User: The target is Protein C10 from Xenopus tropicalis, and the binder is an antibody Fv. What site does it occupy?

Target sequence: MSSLQRSAPASQNVSLPLEQVKEALGEVLNALQSPTGSARLEEARENSGNDLGKVLQLLLPAAVQIQQEVLQNYGFSPDGEGVLRFARLVKSYESQDPEIAAMSSKLKSFFLPPLPLPPHAGLSAPSS

Starting antibody: VH: QVQLVQSGAEVKKPGASVKVSCKASGYTFTSYSIHWVRQAPGQGLEWMGYIRQKNGLAKYNEKFKGKATMTSDTSASTAYMELSSLRSDDTAVYYCARGRPKNYYEFAYWGQGTTVTVSS VL: DIVMTQSPSTLSASVGDRVTITCKASQSVNIHLAWYQQKPGKAPKLLISDASNLESGVPSRFSGSGSGTEFTLTISSLQPDDFATYFCQQNHRLPLTFGQGTKLEIK

The predicted pose of the binder on its target:
Amino acid sequence: MSSLQRSAPASQNVSLPLEQVKEALGEVLNALQSPTGSARLEEARENSGNDLGKVLQLLLPAAVQIQQEVLQNYGFSPDGEGVLRFARLVKSYESQDPEIAAMSSKLKSFFLPPLPLPPHAGLSAPSS
Amino acid sequence: QVQLVQSGAEVKKPGASVKVSCKASGYTFTSYSIHWVRQAPGQGLEWMGYIRQKNGLAKYNEKFKGKATMTSDTSASTAYMELSSLRSDDTAVYYCARGRPKNYYEFAYWGQGTTVTVSS
Amino acid sequence: DIVMTQSPSTLSASVGDRVTITCKASQSVNIHLAWYQQKPGKAPKLLISDASNLESGVPSRFSGSGSGTEFTLTISSLQPDDFATYFCQQNHRLPLTFGQGTKLEIK
């Protein structure tokens, strides 16, 4: 086993091909939108309500977990570091492929809190 | 052991169709796409496309759109490629292939090849 | 389409020789290049992944190097089993494309 874990490849920041990143990104989006994935996210949203703390505690980890389950098939670690590496890889390819840019934008929308009701004063105003 | 076993050689006349099968074993069939690669006599390798068995969608090299149709039967762990309107320059060995775990486009596993001969 | 160009097309060599095969891409493929060996009547065999990583069971006399647009496959001391045709393949972008092949023949 190497002395350092998978986190610091020497001269390359890009270890997965552009088309494999595109394929992985598509599979992540499909998993989040699947009947099972949607149900997991909807349950987390319902349990979070308008409480930002519960959004971070319930919704964000659920979305991250679904992403991790897909990314393991592409060699990413099953932890937050794997998701961060994938995000950096996606970012490195966004300027080279408009389809990756569009899918990346869509993926980010799953991490936003739900707004089914008018904004609540209990937390900062929703949105940026 | 991952294994890809293809159907036997075919001899066809121009204008006919042929359907080549690729039966997979030794892994979860829906976890990896099946790619098709052709090799004309004395020539190099050409990637034709793949079938994603999980959702039944295929992706084709533009060169083979309209010539090849890629499908699968998940209950039989088998991928298929049909070639239509055969011509003499479709004479080739056709391989199915599966990628390695960390890069699905690097083919660690290959079928034995199916020779399709098109002659009048 | 990314065009992969191998050189030479044919290479004659003797057992024990050091041989080098070059593969050039028409645009950058980063390290996303594989090398395959093919013997007559057989399917290709994956030798090198990610430009330089030896696949399991491949003898250590094989090595790969390069990134971007220029790659080499080297056999440090040629053995009788190594006479075959060698292909590079980029897998950075679709369509996946192979070099035209290098036939390594006994001298």

Expert: Numbering each chain sequentially, without an antibody scheme, the site runs from the target loop at Ser15, Leu16 and Pro17 into a helix bearing Leu18, Gln20 and the acidic Glu19, Glu23 and Glu27. Target Asn73, Tyr74, Gly75 and Tyr93 lie alongside. All structures and binding effects here are model predictions, and experiments might disagree. Antibody residues are marked heavy or light; the others belong to the target.

User: Determine whether binding rises after light Arg93 to His. The arginine rests against target Leu18.

Expert: No, predicted binding falls, so the starting antibody remains the parent sequence. The histidine only grazes Leu18, Glu19 and Gln96. The antibody also shifts, losing the salt bridge from heavy Arg52 to Glu27 and the hydrogen bond from heavy Tyr104 to Asn73, which may outweigh the contacts it gains.

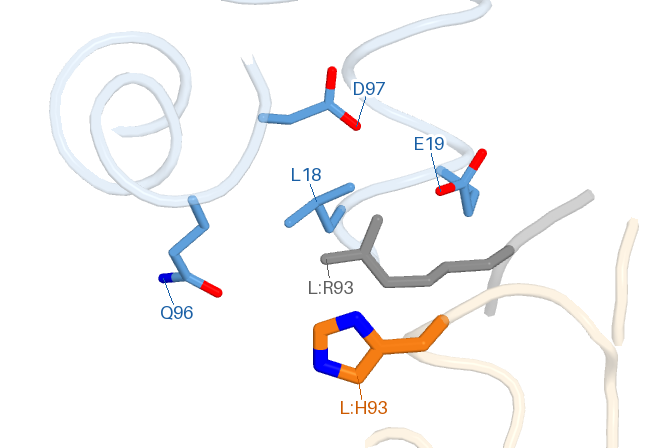
Light Arg93 to His near target Leu18, Glu19 and Gln96, with the old side chain gray, the new one orange and target residues blue. Each close-up shows one of several predicted models, with close polar atoms joined by dashes; the text goes by what most predictions agree on, which may be fewer bonds.

User: Heavy Arg52, in CDR-H2, forms salt bridges with target Glu23 and Glu27. Does heavy Arg52 to His enhance binding?

Expert: No, predicted binding is essentially unaltered, and the mutation is left behind. Histidine hydrogen-bonds to Glu27, while heavy Lys102 and light His32 pick up contacts that may offset the missing salt bridges.

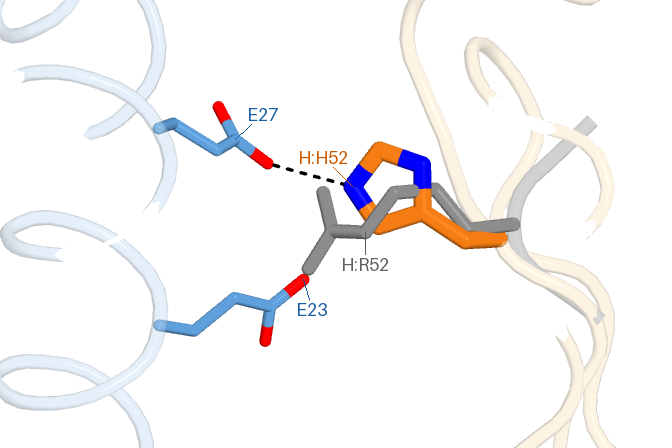
Heavy Arg52 to His beside target Glu23 and Glu27, with the old binder laid onto the new pose.

User: Rank heavy Tyr104 to Phe plus light His92 to Phe against the parent sequence. The tyrosine contacts target Gln20, Asn73 and Tyr74; the histidine touches Leu18 and Tyr93 and pairs backbones with Leu18 and Glu19.

Expert: They look equivalent in the predictions, so the parent sequence stays. Heavy Phe104 trades a hydrogen bond to Asn73 for packing. Light Phe92 adds Pro17 and keeps the backbone pairing. Retaining both rings probably preserves most of the fit.

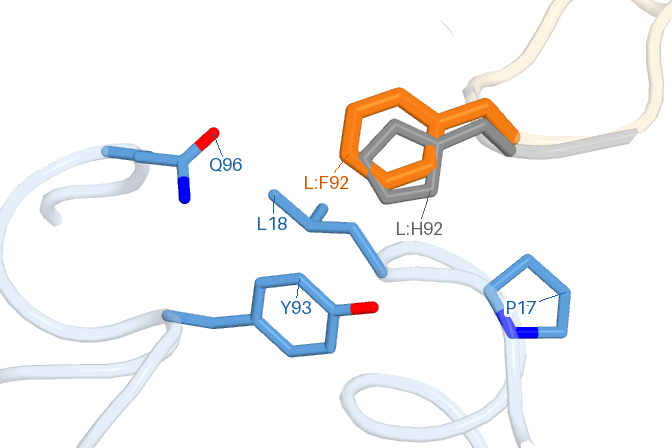
Light His92 to Phe among target Pro17, Leu18 and Tyr93.

User: Describe the change in predicted affinity from heavy Asn103 to Arg. This CDR-H3 asparagine lies against target Pro17.

Expert: Predicted affinity rises, and this candidate becomes the parent sequence. The arginine lies against Leu16, heavy Lys102 settles onto Tyr74 and Gly75, and light His92 adds a hydrogen bond to the Leu18 backbone. Arginine's long aliphatic stem may suit the leucine and help seat the surrounding loop.

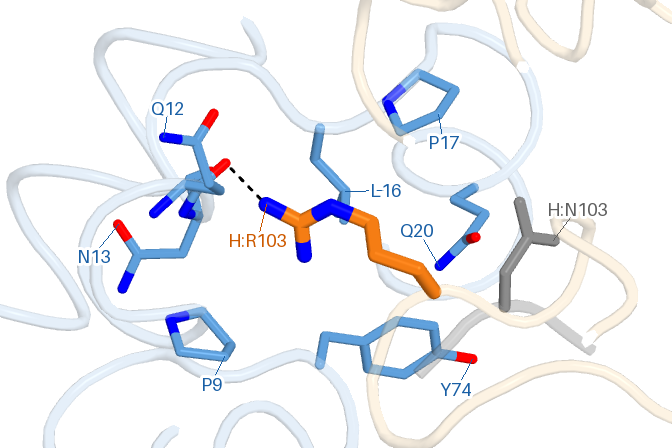
Heavy Asn103 to Arg near target Leu16, Pro17, Gln20 and Tyr74.

User: Could heavy Arg103 to Gly plus heavy Tyr104 to Phe weaken the interaction? The arginine touches target Leu16, and the tyrosine engages Gln20, Asn73 and Tyr74.

Expert: Yes, it is predicted to weaken it greatly, and the pair is dropped. Glycine merely brushes Gln20, while phenylalanine touches Asn73 and Tyr74 without the old hydrogen bonds. The antibody moves, and light His92 loses its bonds to Leu18. Since this phenylalanine is tolerated in an earlier pair, glycine's flexibility and missing side chain are the likelier cause, though neither mutation is isolated.

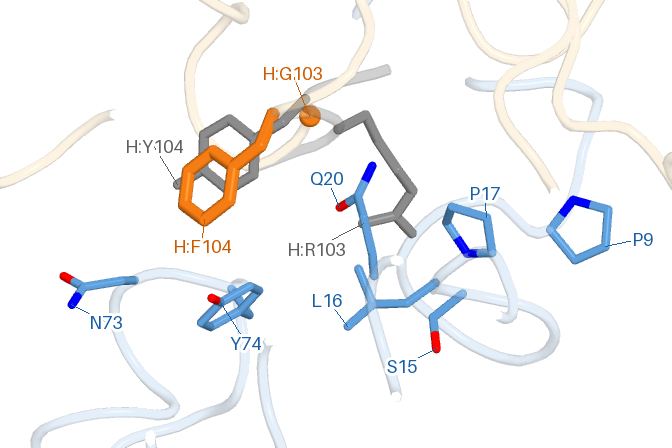
Heavy Arg103 to Gly and Tyr104 to Phe near target Leu16, Gln20, Asn73 and Tyr74.

User: Determine whether binding rises after heavy Tyr104 to Leu plus light His32 to Trp. The tyrosine has those same partners; the CDR-L1 histidine covers target Ser15, Leu16 and Pro17.

Expert: No, predicted binding stays flat, and neither is kept. Leucine holds Gln20 and Tyr74 but loses Asn73. Tryptophan gives up a hydrogen bond to Ser15 while extending to Gln12 and Val14. Its wider coverage may balance the losses.

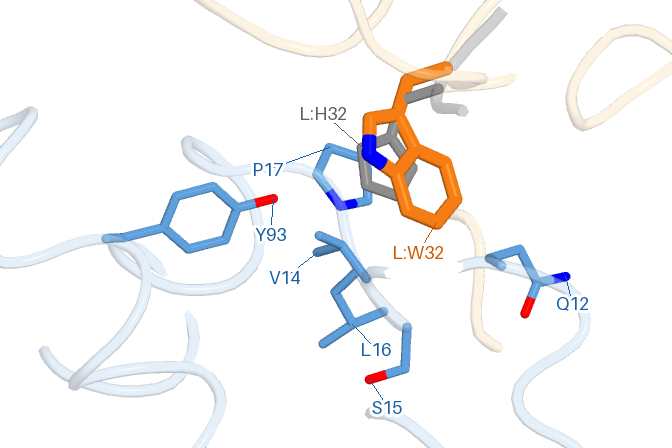
Light His32 to Trp along target Gln12, Val14, Ser15, Leu16 and Pro17.

User: Does heavy Arg52 to Lys plus heavy Arg100 to Lys enhance binding? The first currently forms a salt bridge with target Glu23; the second has no lasting target contact.

Expert: Yes, it slightly enhances predicted binding, and both mutations enter the parent sequence. Heavy Lys52 pairs with Glu27, still matching a positive charge to the acidic helix, while heavy Lys100 finds no steady partner. Light Leu94 gains a backbone hydrogen bond to Glu19, which may help. Neither mutation can take the credit alone.

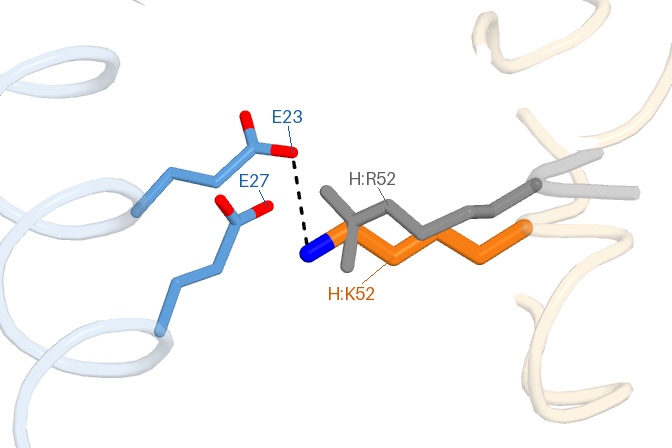
Heavy Arg52 to Lys beside target Glu23 and Glu27.

User: Rank heavy Lys102 to Tyr plus light Leu94 to Tyr against the parent sequence. The lysine touches target Tyr74 and Gly75 and bonds to Gln20 through its backbone; the leucine contacts Glu19.

Expert: Neither is predicted to bind more strongly, so nothing changes. Both tyrosines preserve the old contacts, and heavy Tyr102 adds Asn73. The backbone bonds need no particular side chain, which may be why the rings add little.

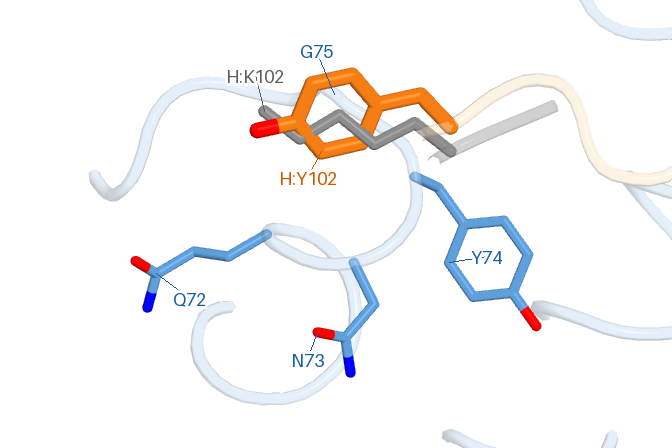
Heavy Lys102 to Tyr near target Asn73, Tyr74 and Gly75.

User: Describe the change in predicted affinity from light Leu94 to Tyr alone. This CDR-L3 leucine leans on target Glu19 and hydrogen-bonds to it through its backbone.

Expert: Predicted affinity falls, and leucine stays. Tyrosine keeps both Glu19 contacts and even adds a hydrogen bond to Glu23. Light His32 loses a bond to Ser15, but that also happens in the previous candidate, so the contacts do not explain the drop.

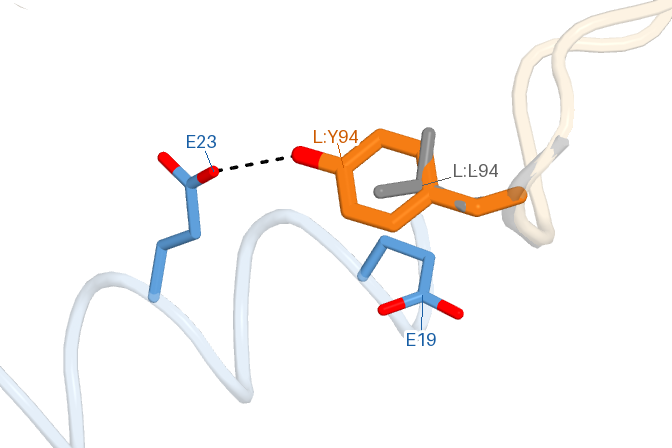
Light Leu94 to Tyr beside target Glu19 and Glu23.

User: Could heavy Arg103 to Gly plus light His92 to Phe weaken the interaction? The arginine now bonds to the target Ser15 backbone and touches Leu16; the histidine engages Leu18, Glu19 and Tyr93.

Expert: Yes, the predictions say it likely does, and neither is carried forward. Phenylalanine keeps the backbone pairing but lacks histidine's extra bond to Leu18. Glycine has no stable contact, and heavy Lys102 and Tyr104 both lose their backbone bonds to Gln20. A second decline with this glycine suggests that it loosens CDR-H3.

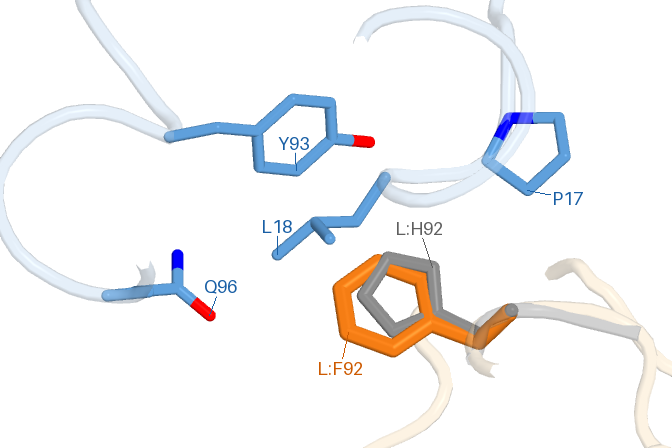
Light His92 to Phe near target Pro17, Leu18, Tyr93 and Gln96.

User: Determine whether binding rises after heavy Lys52 to Arg, replacing the lysine paired with target Glu27.

Expert: No, computed binding stays flat, so lysine remains. Arginine bridges to both Glu23 and Glu27, and heavy Lys54 and Lys59 gain salt bridges too. Either basic residue seems adequate, perhaps because exposed charge pairs must compete with water.

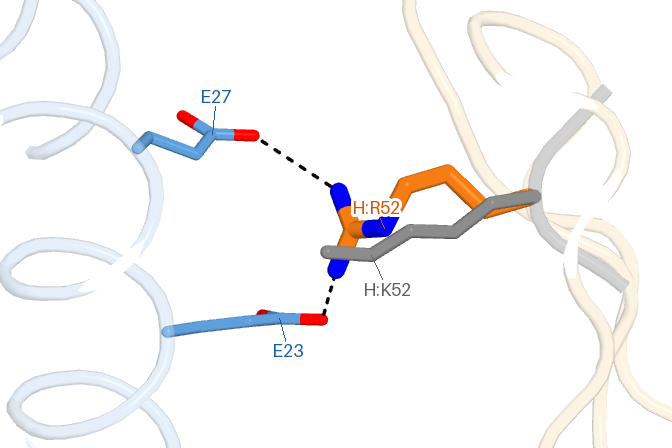
Heavy Lys52 to Arg beside target Glu23 and Glu27.

User: Does heavy Lys102 to Tyr plus light His32 to Leu enhance binding? The lysine meets target Gln20, Tyr74 and Gly75; the histidine covers Ser15 through Pro17, hydrogen-bonding to Ser15 and Leu16.

Expert: No, it reduces predicted binding and is set aside. Tyrosine adds Ser7 and Asn73, but leucine only touches Leu16 and Pro17, with no hydrogen bonds. The salt bridge from heavy Lys52 also disappears. Given the earlier tolerance of heavy Tyr102, losing the ring at light position 32 is a plausible but unisolated cause.

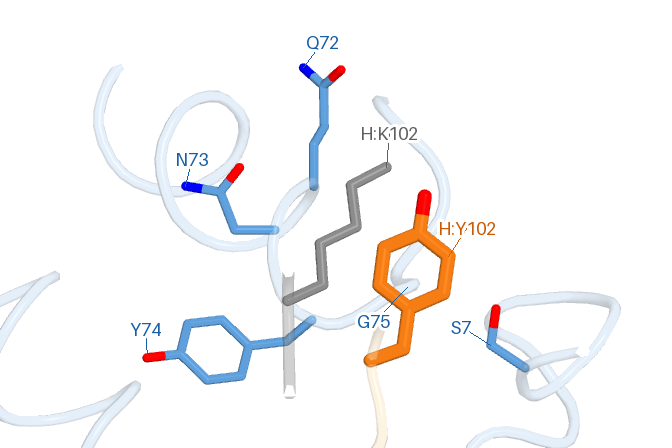
Heavy Lys102 to Tyr near target Ser7, Asn73, Tyr74 and Gly75.

User: Rank heavy Lys52 to Arg plus light His32 to Phe against the parent sequence. The old residues contact target Glu27 and the Ser15 to Pro17 loop, respectively.

Expert: Their modelled binding looks equivalent, and the parent sequence stands. Arginine again reaches Glu23 and Glu27. Phenylalanine covers Ser15, Leu16 and Pro17 without hydrogen bonds, suggesting that a flat ring matters more here than polarity.

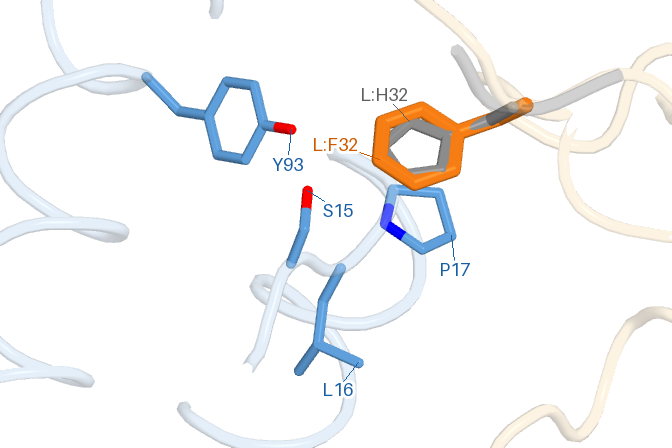
Light His32 to Phe along target Ser15, Leu16 and Pro17.

User: Describe the change in predicted affinity from light Leu94 to His, at the contact with target Glu19.

Expert: Predicted affinity rises slightly, making this candidate the parent sequence. Histidine keeps the same packing and backbone bond with Glu19. A compact polar ring may suit the acidic surroundings, but no new contact accounts for the gain.

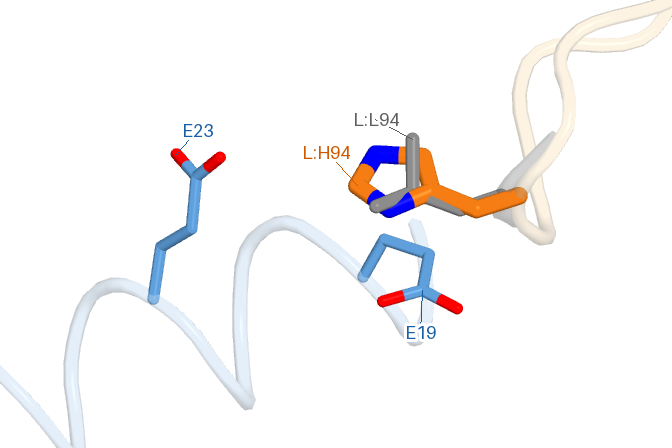
Light Leu94 to His beside target Glu19 and Glu23.

User: Could light His94 to Ser weaken the interaction, given that the histidine sits against target Glu19?

Expert: Unlikely; predicted binding stays similar, and histidine is retained. Serine preserves both Glu19 contacts, so a ring seems unnecessary. Heavy Lys59 gains a salt bridge to Glu19, possibly offsetting the Glu23 contacts lost by heavy Tyr50 and Tyr105.

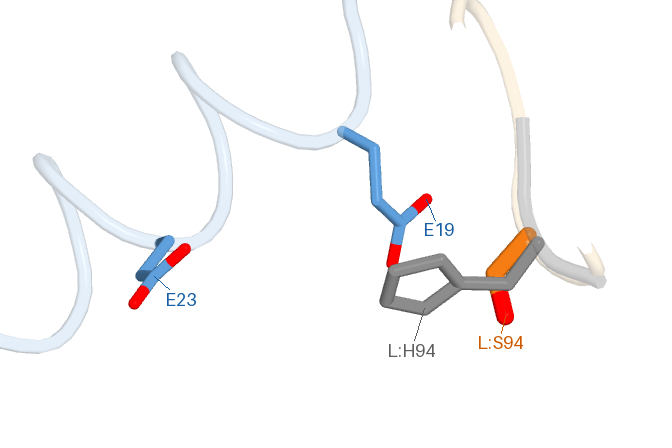
Light His94 to Ser beside target Glu19 and Glu23.

User: Determine whether binding rises after light His32 to Phe plus light His94 to Tyr. The first covers target Ser15 through Pro17, and the second contacts Glu19.

Expert: No, it is expected to stay flat, and neither is adopted. Phenylalanine covers the same loop without the hydrogen bond to Leu16, and tyrosine holds Glu19. Light His92 loses its backbone pairing with Leu18 while light Arg93 gains a bond to Gln96, perhaps a roughly even trade.

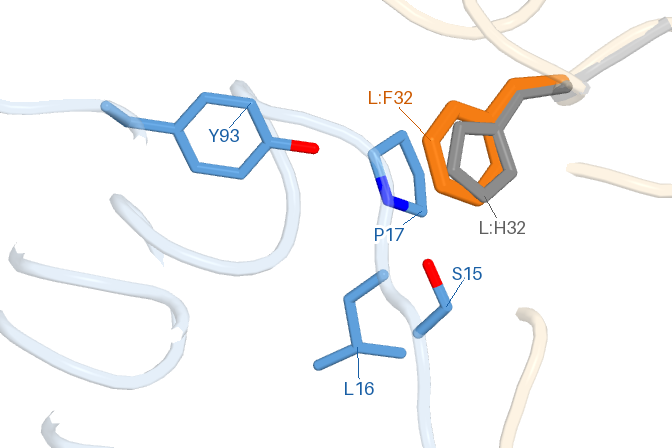
Light His32 to Phe near target Ser15, Leu16 and Pro17, with the old binder laid onto the new pose.

User: Does light His32 to Trp plus light Arg93 to His enhance binding? The histidine lies on that same loop; the arginine now only skims target Leu18, Glu19, Gln96 and Asp97.

Expert: No, predicted binding is about the same, so the parent sequence holds. Tryptophan covers Ser15 through Pro17, and light His93 hardly reaches Leu18 and Glu19. Replacing the arginine may cost less than before because it is now so loosely engaged, or tryptophan may compensate.

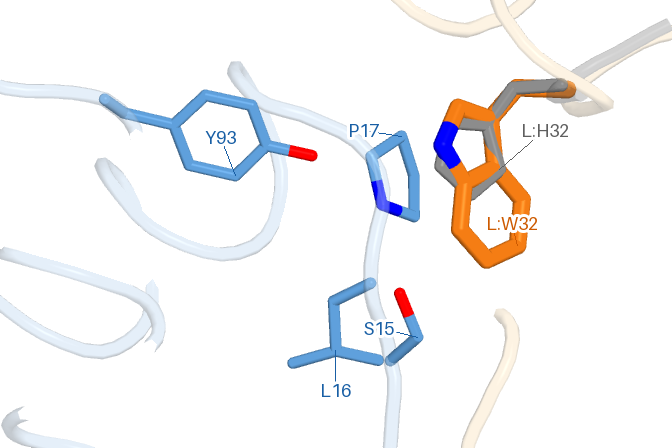
Light His32 to Trp along target Ser15, Leu16 and Pro17.

User: Rank heavy Tyr105 to Phe plus light His92 to Asp against the parent sequence. The tyrosine lies across target Glu19, Gln20 and Glu23, hydrogen-bonding to Glu23. The histidine touches Pro17, Leu18 and Tyr93, besides its backbone pairing.

Expert: The parent sequence is predicted to bind more strongly and is kept. Phenylalanine retains the packing but loses the Glu23 bond. Aspartate keeps the hydrogen bonds but loses the ring's packing, and brings negative charge toward an acidic helix. Heavy Lys52 and Arg103 also lose contacts. Either mutation could be responsible.

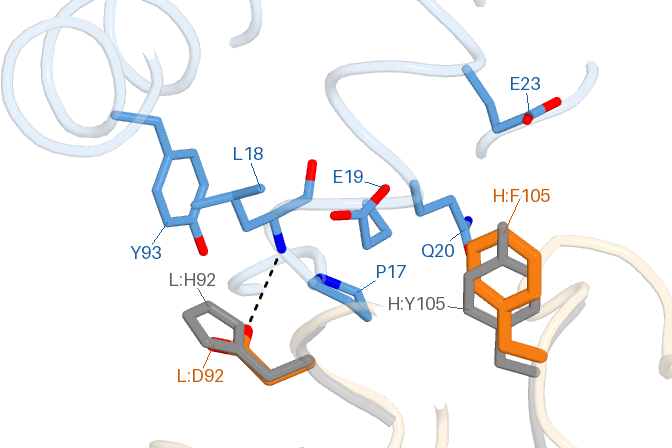
Light His92 to Asp and heavy Tyr105 to Phe among target Pro17, Leu18, Glu19, Gln20, Glu23 and Tyr93.

User: Which candidate is best overall?

Expert: The one carrying heavy Arg52 to Lys, heavy Arg100 to Lys, heavy Asn103 to Arg and light Leu94 to His. Its predicted binding is far better than the starting antibody's, and its interface is modelled with confidence.

Final sequence: VH: QVQLVQSGAEVKKPGASVKVSCKASGYTFTSYSIHWVRQAPGQGLEWMGYIKQKNGLAKYNEKFKGKATMTSDTSASTAYMELSSLRSDDTAVYYCARGKPKRYYEFAYWGQGTTVTVSS VL: DIVMTQSPSTLSASVGDRVTITCKASQSVNIHLAWYQQKPGKAPKLLISDASNLESGVPSRFSGSGSGTEFTLTISSLQPDDFATYFCQQNHRHPLTFGQGTKLEIK

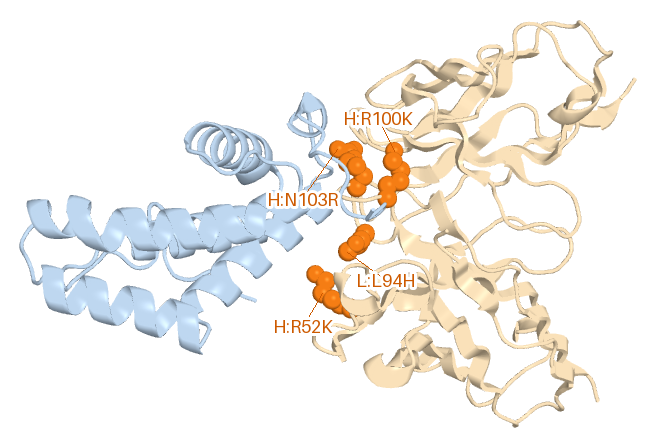
The whole final complex, with the target pale blue, the binder pale orange and side chains that differ from the start as orange spheres.

User: What does this target want from a binder?

Expert: The predictions favor an interface carried by CDR-H3 and light positions 32, 92 and 94. Heavy Arg103, against target Ser15 and Leu16, gives the clearest single gain. Heavy Lys102 and Tyr104 cover the patch around Tyr74, with other bulky residues tolerated in some pairs, and heavy Tyr105 and Tyr50 offer hydroxyls to Glu23. Heavy position 52 suits a basic or hydrogen-bonding side chain facing Glu27.

On the light chain, they favor rings at 32 and 92 to cover target Ser15 through Leu18, with the backbone of light 92 pairing with Leu18 and Glu19. Histidine or serine suits light 94.

They argue against glycine at heavy 103, leucine at light 32, and light Asp92 combined with heavy Phe105, although that evidence comes from paired mutations. Light His93 and light Tyr94 are also best avoided, since each lowers predicted binding alone and brings no gain in a pair.